The target was the SpoIIAA-like protein of Halostagnicola kamekurae.

Target sequence: MPIAKVECVRSMLYTPLFTVDKEQLLWQECLCDLQSIAPDMAYYESDAITIEWDQSIEAVVMDWHSFASGDAYRNALEKGLDLVEEKGATNWLADLRDLGTVTQDDQEWTQEEWHPRAFDTTLSNIAVLQPESVVANMSVDDLVEEFGSNDNKSRIFSDRDEAESWLKAR

Starting minibinder: DKEEEFEKIKELLERKAEGGSEEERKNAKYQAEQFREMAEKKGISEKALKKLYNIFKGMTLNEVFFILFFLIMFQQ

Co-folded model of the target and the binder:
């Protein structure tokens, strides 16, 4: 297993795709091993976002890397919901620390098109990561509760581990 | 009264946007208006508005926008 796995991974890196048929059985076994121990591949990835499924917290994870607008923003949000539906997800973890300001047109689209779809899914708990400076005011959680419904379905964090622990306990 | 608190928040956002581009100043005004519409629909209390003002006072404009985005988009 260890030596064959290393050779399989190395061969995969240097073997042209058109030669796969000659070694298909070995490649299938190697690919299965990689999938069982390799980090999960992203469900969706662009310059602005990585979307993946995290089984350990049963969450769709939206990891924003930079500002996005228009199709880059909207397609990412739709892909997140596609994954929610595929997995039957109850939890959503959004890391917004690097997203920046959402444009006026994109906010309207999100409220009018994305939000109704999102709340017609299995999603029940939403954790949002914000910069520490945003969350450092201890009253933010109380304020969020005053602005939201009383069902406690969403919450702001600055620490990824805290957000994941909250989702796992839901 | 609530009208006074909304006006204080609007003025605060506009003050934070002073030295910025025309686009930034227009966006601050837009965000204040969107927040007001959401807050009126939800019946947000004067106490909550006073809390919000004090939180925003110590933040940069971008940090304020993060909170407003969350309140508008994820608290429905």
């Amino acid at each position: 297993m260890p030596i064959a796995k290393v050779e399989c991974v190395r061969s995969m890196l240097y073997t042209p795709l058109f030669t796969v048929d000659k070694e298909q059985l070995l490649w299938q076994e190697c690919l299965c091993d990689l999938q069982s121990i390799a980090p999960d591949m992203a469900y969706y990835e662009s310059d602005a976002i990585t979307i993946e499924w995290d089984q350990s917290i049963e969450a769709v994870v939206m990891d924003w890397h930079s500002f996005a607008s228009g199709d880059a923003y909207r397609n990412a949000l739709e892909k997140g919901l596609d994954l929610v539906e595929e997995k039957g997800a109850t939890n959503w973890l959004a890391d917004l620390r690097d997203l920046g300001t959402v444009t006026q047109d994109d906010q309207e689209w999100t409220q009018e098109e994305w939000h109704p779809r999102a709340f017609d899914t299995t999603l029940s708990n939403i954790a949002v990561l914000q910069p520490e400076s945003v969350v450092a005011n201890m009253s933010v959680d109380d304020l969020v509760e005053e602005f939201g419904s009383n069902d406690n379905k969403s919450r702001i964090f600055s620490d990824r581990d805290e957000a994941e622990s909250w989702l796992k306990a839901r | 009264d609530k009208e006074e608190e909304f006006e204080k928040i609007k003025e605060l956002l506009e003050r934070k946007a002073e030295g910025g581009s025309e686009e930034e100043r227009k966006n601050a005004k837009y965000q204040a208006e969107q927040f007001r519409e959401m807050a009126e629909k939800k019946g947000i209390s004067e106490k909550a508005l006073k809390k919000l003002y004090n939180i925003f006072k110590g933040m940069t404009l971008n940090e304020v926008f993060f909170i407003l985005f969350f309140l508008i988009m994820f608290q429905q």

All structures and outcomes described here are model predictions, and none was measured experimentally.

The first trial made the edit Q34K in helix 2 of the binder, where Q34 had no stable contact with the target. The edit was predicted to be harmless, with no clear gain. K34 formed a hydrogen bond to target Q111, but an exposed polar bond competes with water and may have added little. The starting design remained the parent.

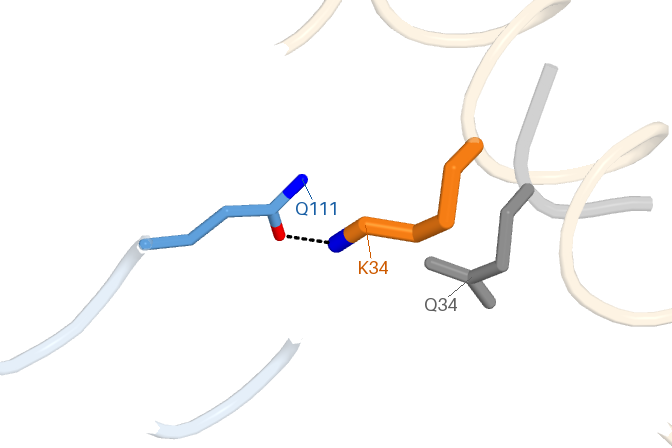
Q34K beside target Q111, with the old side chain in gray, the new one in orange and the target's residues in blue. The close-ups each come from a single predicted structure, whose polar contacts are dashed; the text goes by what most predictions agree on, which may be fewer bonds.

In trial 2, L71K replaced a leucine in binder helix 4 that lay against target F147. The variant was predicted to bind worse and was dropped. The model could not place it reliably on the target. Lysine probably brought a poorly solvated charge to a spot where leucine had covered an aromatic ring.

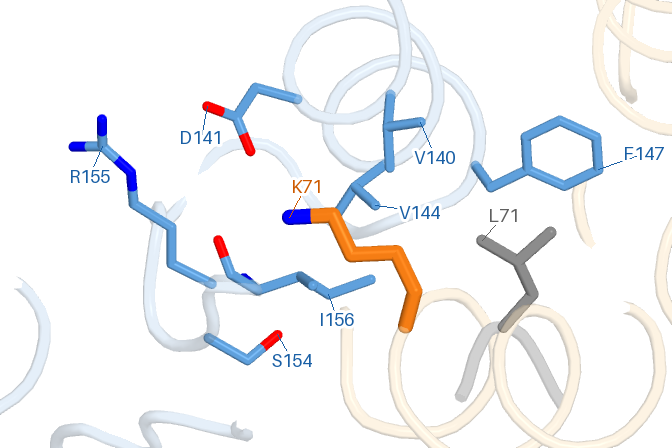
L71K, laid onto the parent's pose, near target V140, V144, F147 and I156.

Trial 3 tested Y30L in binder helix 2, where the tyrosine rested on target Q104. This edit was computed to be unfavorable and was not kept. No dependable binding pose emerged, which suggested that a branched aliphatic side chain could not replace the flat ring against the target's helix.

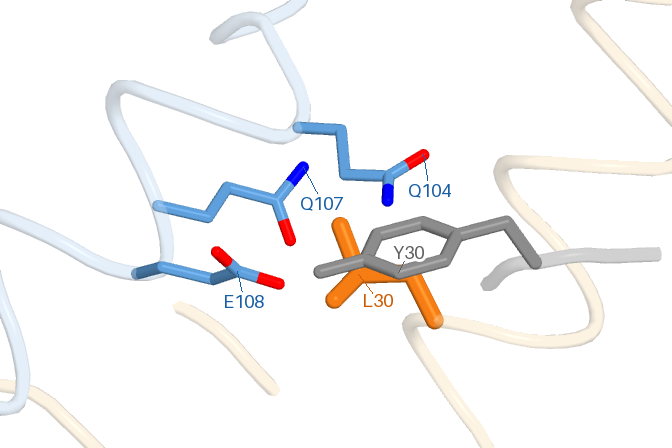
Y30L with target Q104, Q107 and E108.

Trial 4 made Y30F, removing only the hydroxyl from the same tyrosine next to target Q104. The variant was predicted to bind far better and became the parent. F30 lay across target Q104, Q107 and E108, and binder F74 gained a contact with target L96. These target side chains have polar tips but nonpolar methylene groups, and the ring probably settled onto them more closely without a hydroxyl to accommodate.

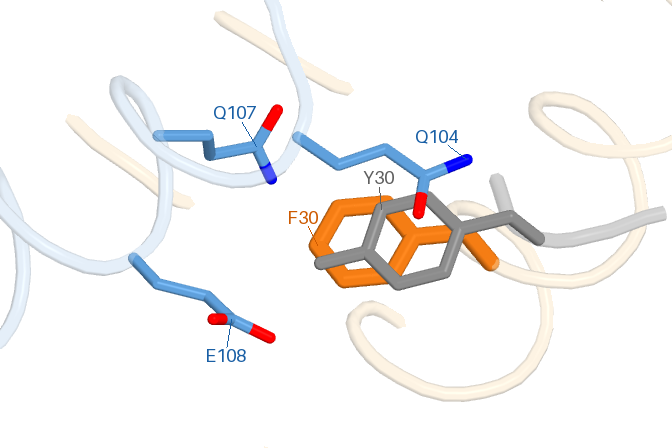
Y30F with target Q104, Q107 and E108.

Trial 5 added a hydroxyl in binder helix 4 with F74Y. F74 had packed against target L96, I126 and V128, and its backbone had made a hydrogen bond to target S154. By the model, the variant was much less likely to bind, and it was set aside. Its position on the target was uncertain. The hydrophobic pocket probably lacked either the room or a suitable partner for the hydroxyl.

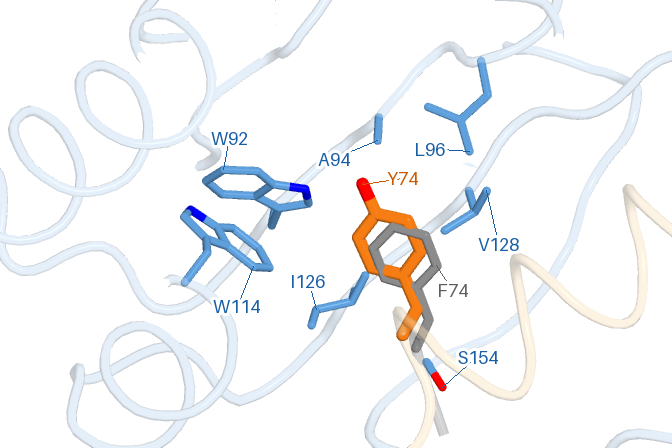
F74Y among target L96, W114, I126, V128 and S154.

In trial 6, F30N put a small amide in place of the binder ring that covered target Q104, Q107 and E108. The edit was predicted to be very harmful, so F30 stayed. No reliable pose was found. Although asparagine can hydrogen-bond to such neighbors, this result and that of Y30L suggested that the site needed a broad ring surface.

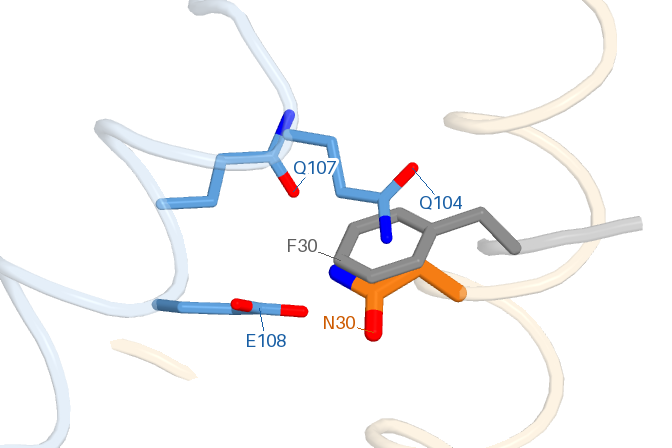
F30N with target Q104, Q107 and E108.

Trial 7 exchanged one isomer for another with I67L in binder helix 4, where isoleucine touched target V134 and L143. The edit was computed to be favorable and was carried forward. L67 met target V140, as did binder I55. Binder Q75 traded its hydrogen bond to target S154 for packing on target F147, and binder F66 lost contact with target V134. Leucine branches farther from the backbone and generally suits a helix better, which may have eased the fit, though the mixed contact changes gave no single explanation.

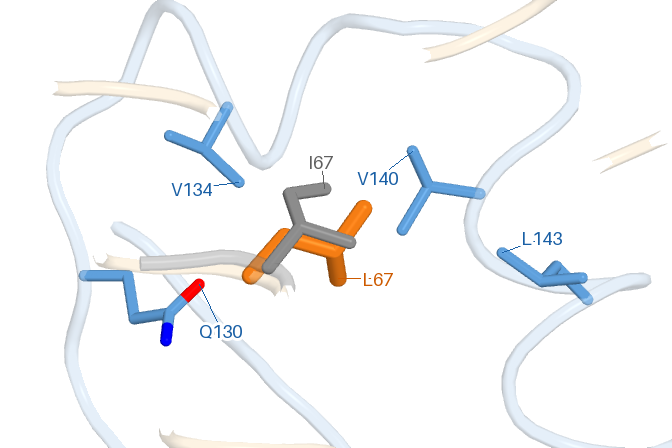
I67L with target Q130, V134, V140 and L143.

Trial 8 applied M73V near the end of binder helix 4. The methionine had stretched along target Q107, T110 and Q111. The variant was predicted to bind better and became the parent, now carrying Y30F+I67L+M73V. The backbone of V73 formed a hydrogen bond to target H115, binder Q76 packed against that histidine, and binder F69 gained a contact with target Q107. Binder L67, F74 and Q75 gave up contacts with target V140, L96 and F147, respectively. The compact side chain may have let the end of the helix settle nearer H115.

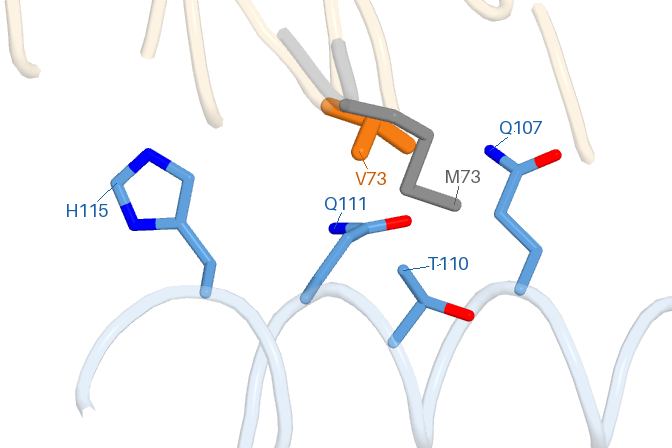
M73V with target Q107, T110, Q111 and H115.

Trial 9 introduced F65Y in binder helix 4, at a residue that only grazed target T101. The variant was less likely to bind, by the model, and was not retained. Y65 packed more fully against T101, so the contacts did not account for the loss.

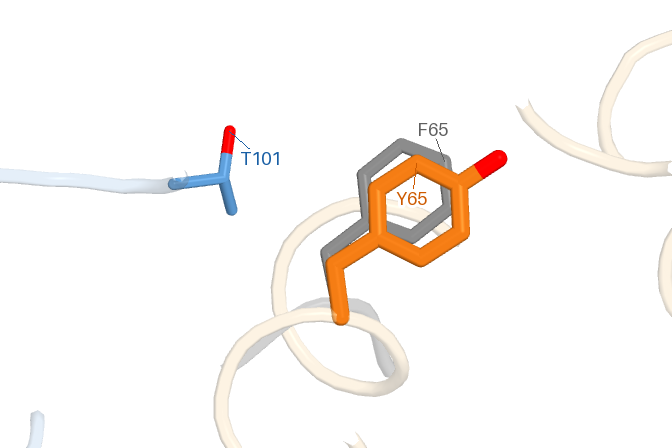
F65Y beside target T101.

In trial 10, F30Y restored the binder's original tyrosine where phenylalanine spanned target Q104, Q107 and E108. The reversal was computed to be strongly unfavorable, and F30 was kept. Y30 held on to Q104 alone, while binder F65 gained a contact with target T101. This mirrored trial 4 in a different parent and supported the inference that the hydroxyl kept the ring from lying across the site.

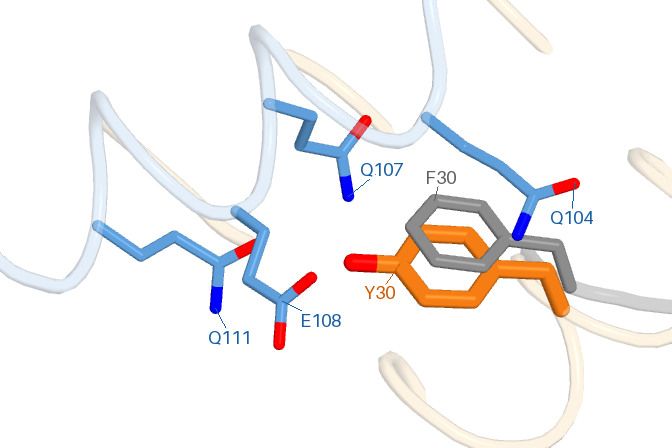
F30Y with target Q104, Q107, E108 and Q111.

Trial 11 lengthened binder residue 73 with V73L. The valine's contact had been its backbone hydrogen bond to target H115. The variant was predicted to bind far worse and was discarded. L73 kept that bond and packed on target W114 and H115, and binder Q76 reached target F119. However, binder M59 came away from target V134, binder F66 stopped packing on target Q130, and binder F74 lost its backbone bond to target S154. The extra bulk probably shifted the helix, gaining local contacts at the expense of others.

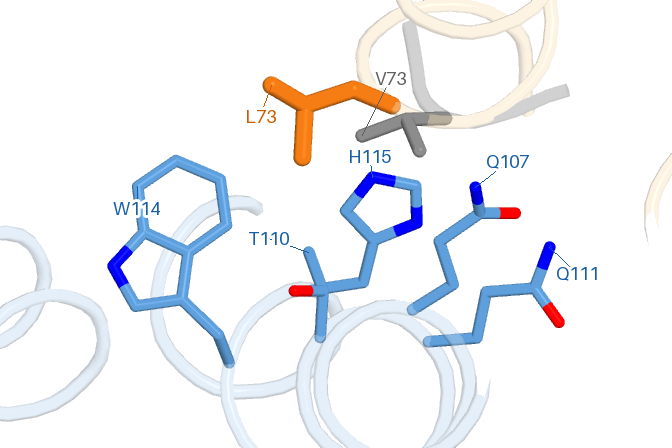
V73L with target Q107, T110, Q111, W114 and H115.

Trial 12 made V73S, placing a small polar residue at the binder position whose backbone bonded to target H115. This edit was predicted to be very harmful, and the parent was unchanged. S73 lacked the bond and merely brushed target Q107, T110, W114 and H115, while binder Q76 moved from H115 to target F119. Small size alone was evidently insufficient. Valine seemed to offer the nonpolar bulk that serine lacked without the reach of leucine or methionine.

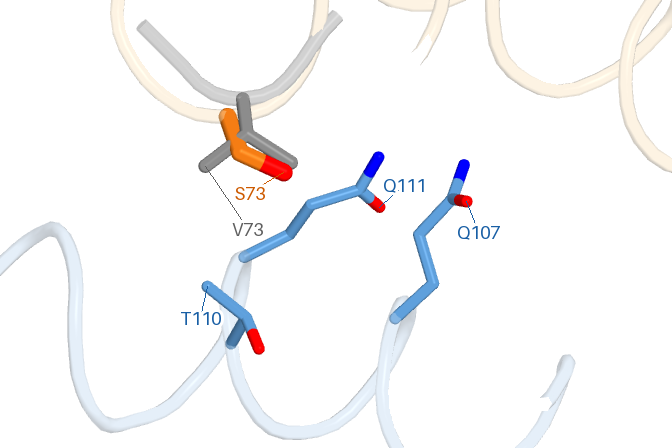
V73S with target Q107, T110 and Q111.

In trial 13, L67Y replaced the binder leucine, which in this parent lay against target L143. The edit was computed to be unfavorable and was dropped. Y67 instead contacted target V134, N137 and M138. Binder I55 and F70 gained contacts with target N137 and M138, respectively, and binder K51 formed a salt bridge to target D142, but binder E63 no longer packed on target S133. The larger, partly polar ring may have disturbed a fit that suited leucine, although the added contacts left the cause unclear.

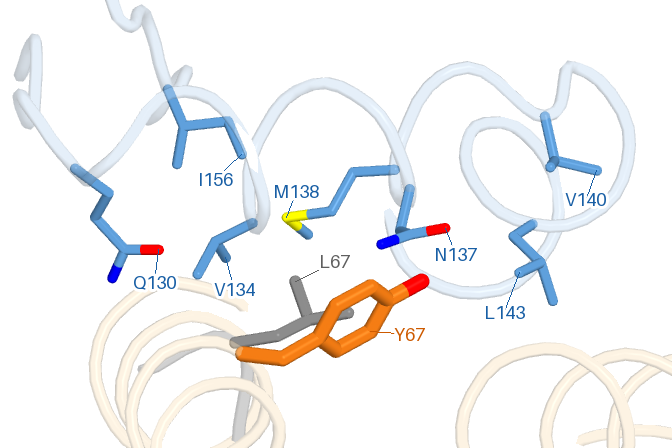
L67Y with target V134, N137, M138, V140 and L143.

Trial 14 tested F74K. Binder F74 now sat against target W114, I126 and V128, with its backbone bonded to target S154. By the model, the variant was far less likely to bind, and it was not adopted. It could not be placed with confidence. Lysine removed the ring and offered a charge to a hydrophobic pocket, which, together with F74Y, suggested a poor tolerance for polar groups there.

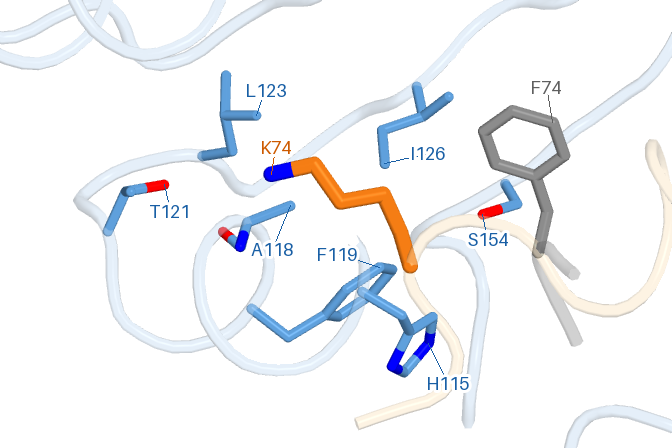
F74K, laid onto the parent's pose, near target H115, F119, L123, I126 and S154.

Trial 15 reversed a charge in binder helix 4 with E63R. The glutamate had made a hydrogen bond to target S133 and packed against target S133 and V134. The variant was predicted to bind much worse, so E63 remained. The model gave no trustworthy pose. Arginine is longer and cannot accept a hydrogen bond as a carboxylate does, so it probably could not reproduce the interaction at the start of this target helix.

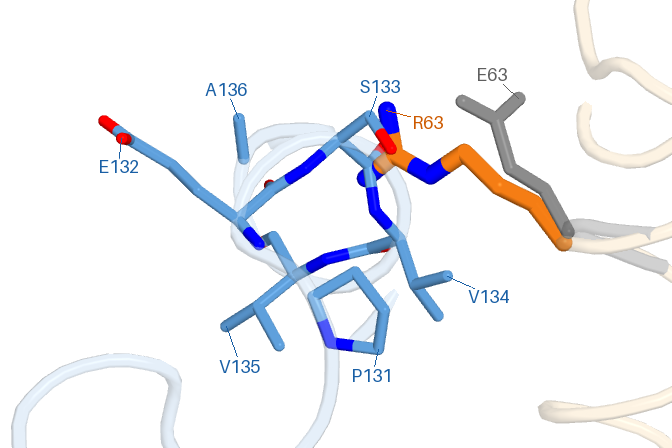
E63R, laid onto the parent's pose, near target P131, E132, S133 and V134.

In trial 16, A48D altered binder helix 3, where the alanine sat against target E146. The edit was computed to be highly unfavorable and was not carried forward. The resulting pose was unreliable. Aspartate would have placed a negative charge beside that of E146, making repulsion a likely cause.

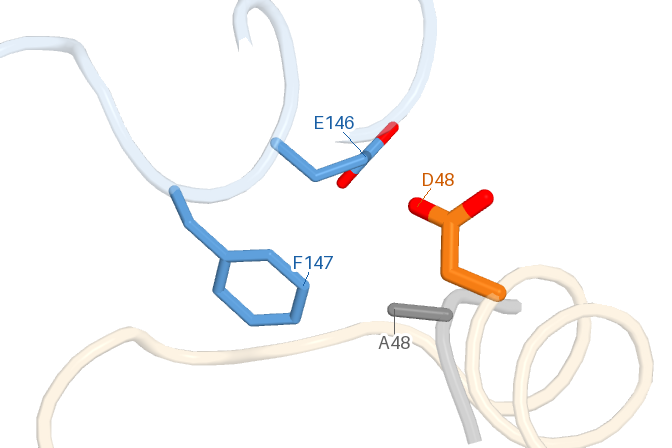
A48D with target E146 and F147.

Trial 17 made A48V at the same binder alanine facing target E146. This edit was predicted to be roughly neutral, and the parent was retained. V48 touched both E146 and target F147. Binder K42 also packed on F147, binder K26 formed a backbone hydrogen bond with target Q104, and binder Q75 bonded to the backbone of target G148. The site appeared to accept a somewhat larger uncharged residue, but the extra contacts brought no clear benefit.

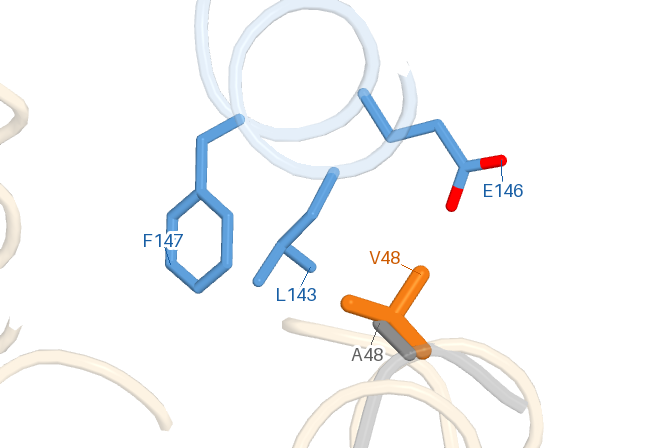
A48V with target L143, E146 and F147.

The best design overall was the one from trial 8, carrying Y30F+I67L+M73V. It was predicted to bind far better than the starting design, with a confidently modelled interface.

Final sequence: DKEEEFEKIKELLERKAEGGSEEERKNAKFQAEQFREMAEKKGISEKALKKLYNIFKGMTLNEVFFLLFFLIVFQQ

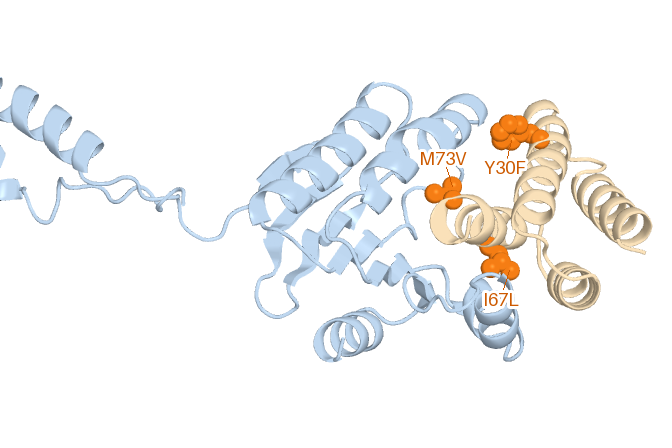
The final complex, with the target in pale blue, the binder in pale orange and the side chains that differ from the start as orange spheres.

For this target, the predictions favored a largely hydrophobic binder helix 4, flanked by contacts from helices 2 and 3. Its central need was phenylalanine at position 74, against target W114, I126 and V128. Binder F66, F69 and F70, which were not varied, extended the packing to target P131, V102 and I156, respectively. Leucine was preferred at binder positions 67 and 71, covering target L143 and, from 71, F147. Position 73 favored compact, nonpolar valine beside target H115.

Around this core, the model favored phenylalanine at binder position 30, across target Q104, Q107 and E108, and glutamate at 63 to bond with target S133. Position 48 suited a small uncharged residue next to target E146, while 34 accepted glutamine or lysine. The predictions argued against tyrosine at 30, 65, 67 or 74, leucine or asparagine at 30, and leucine or serine at 73. They also disfavored lysine at 71 or 74, arginine at 63 and aspartate at 48. Side-chain shape and polarity appeared to matter more than added contacts, which often came with no predicted gain in binding.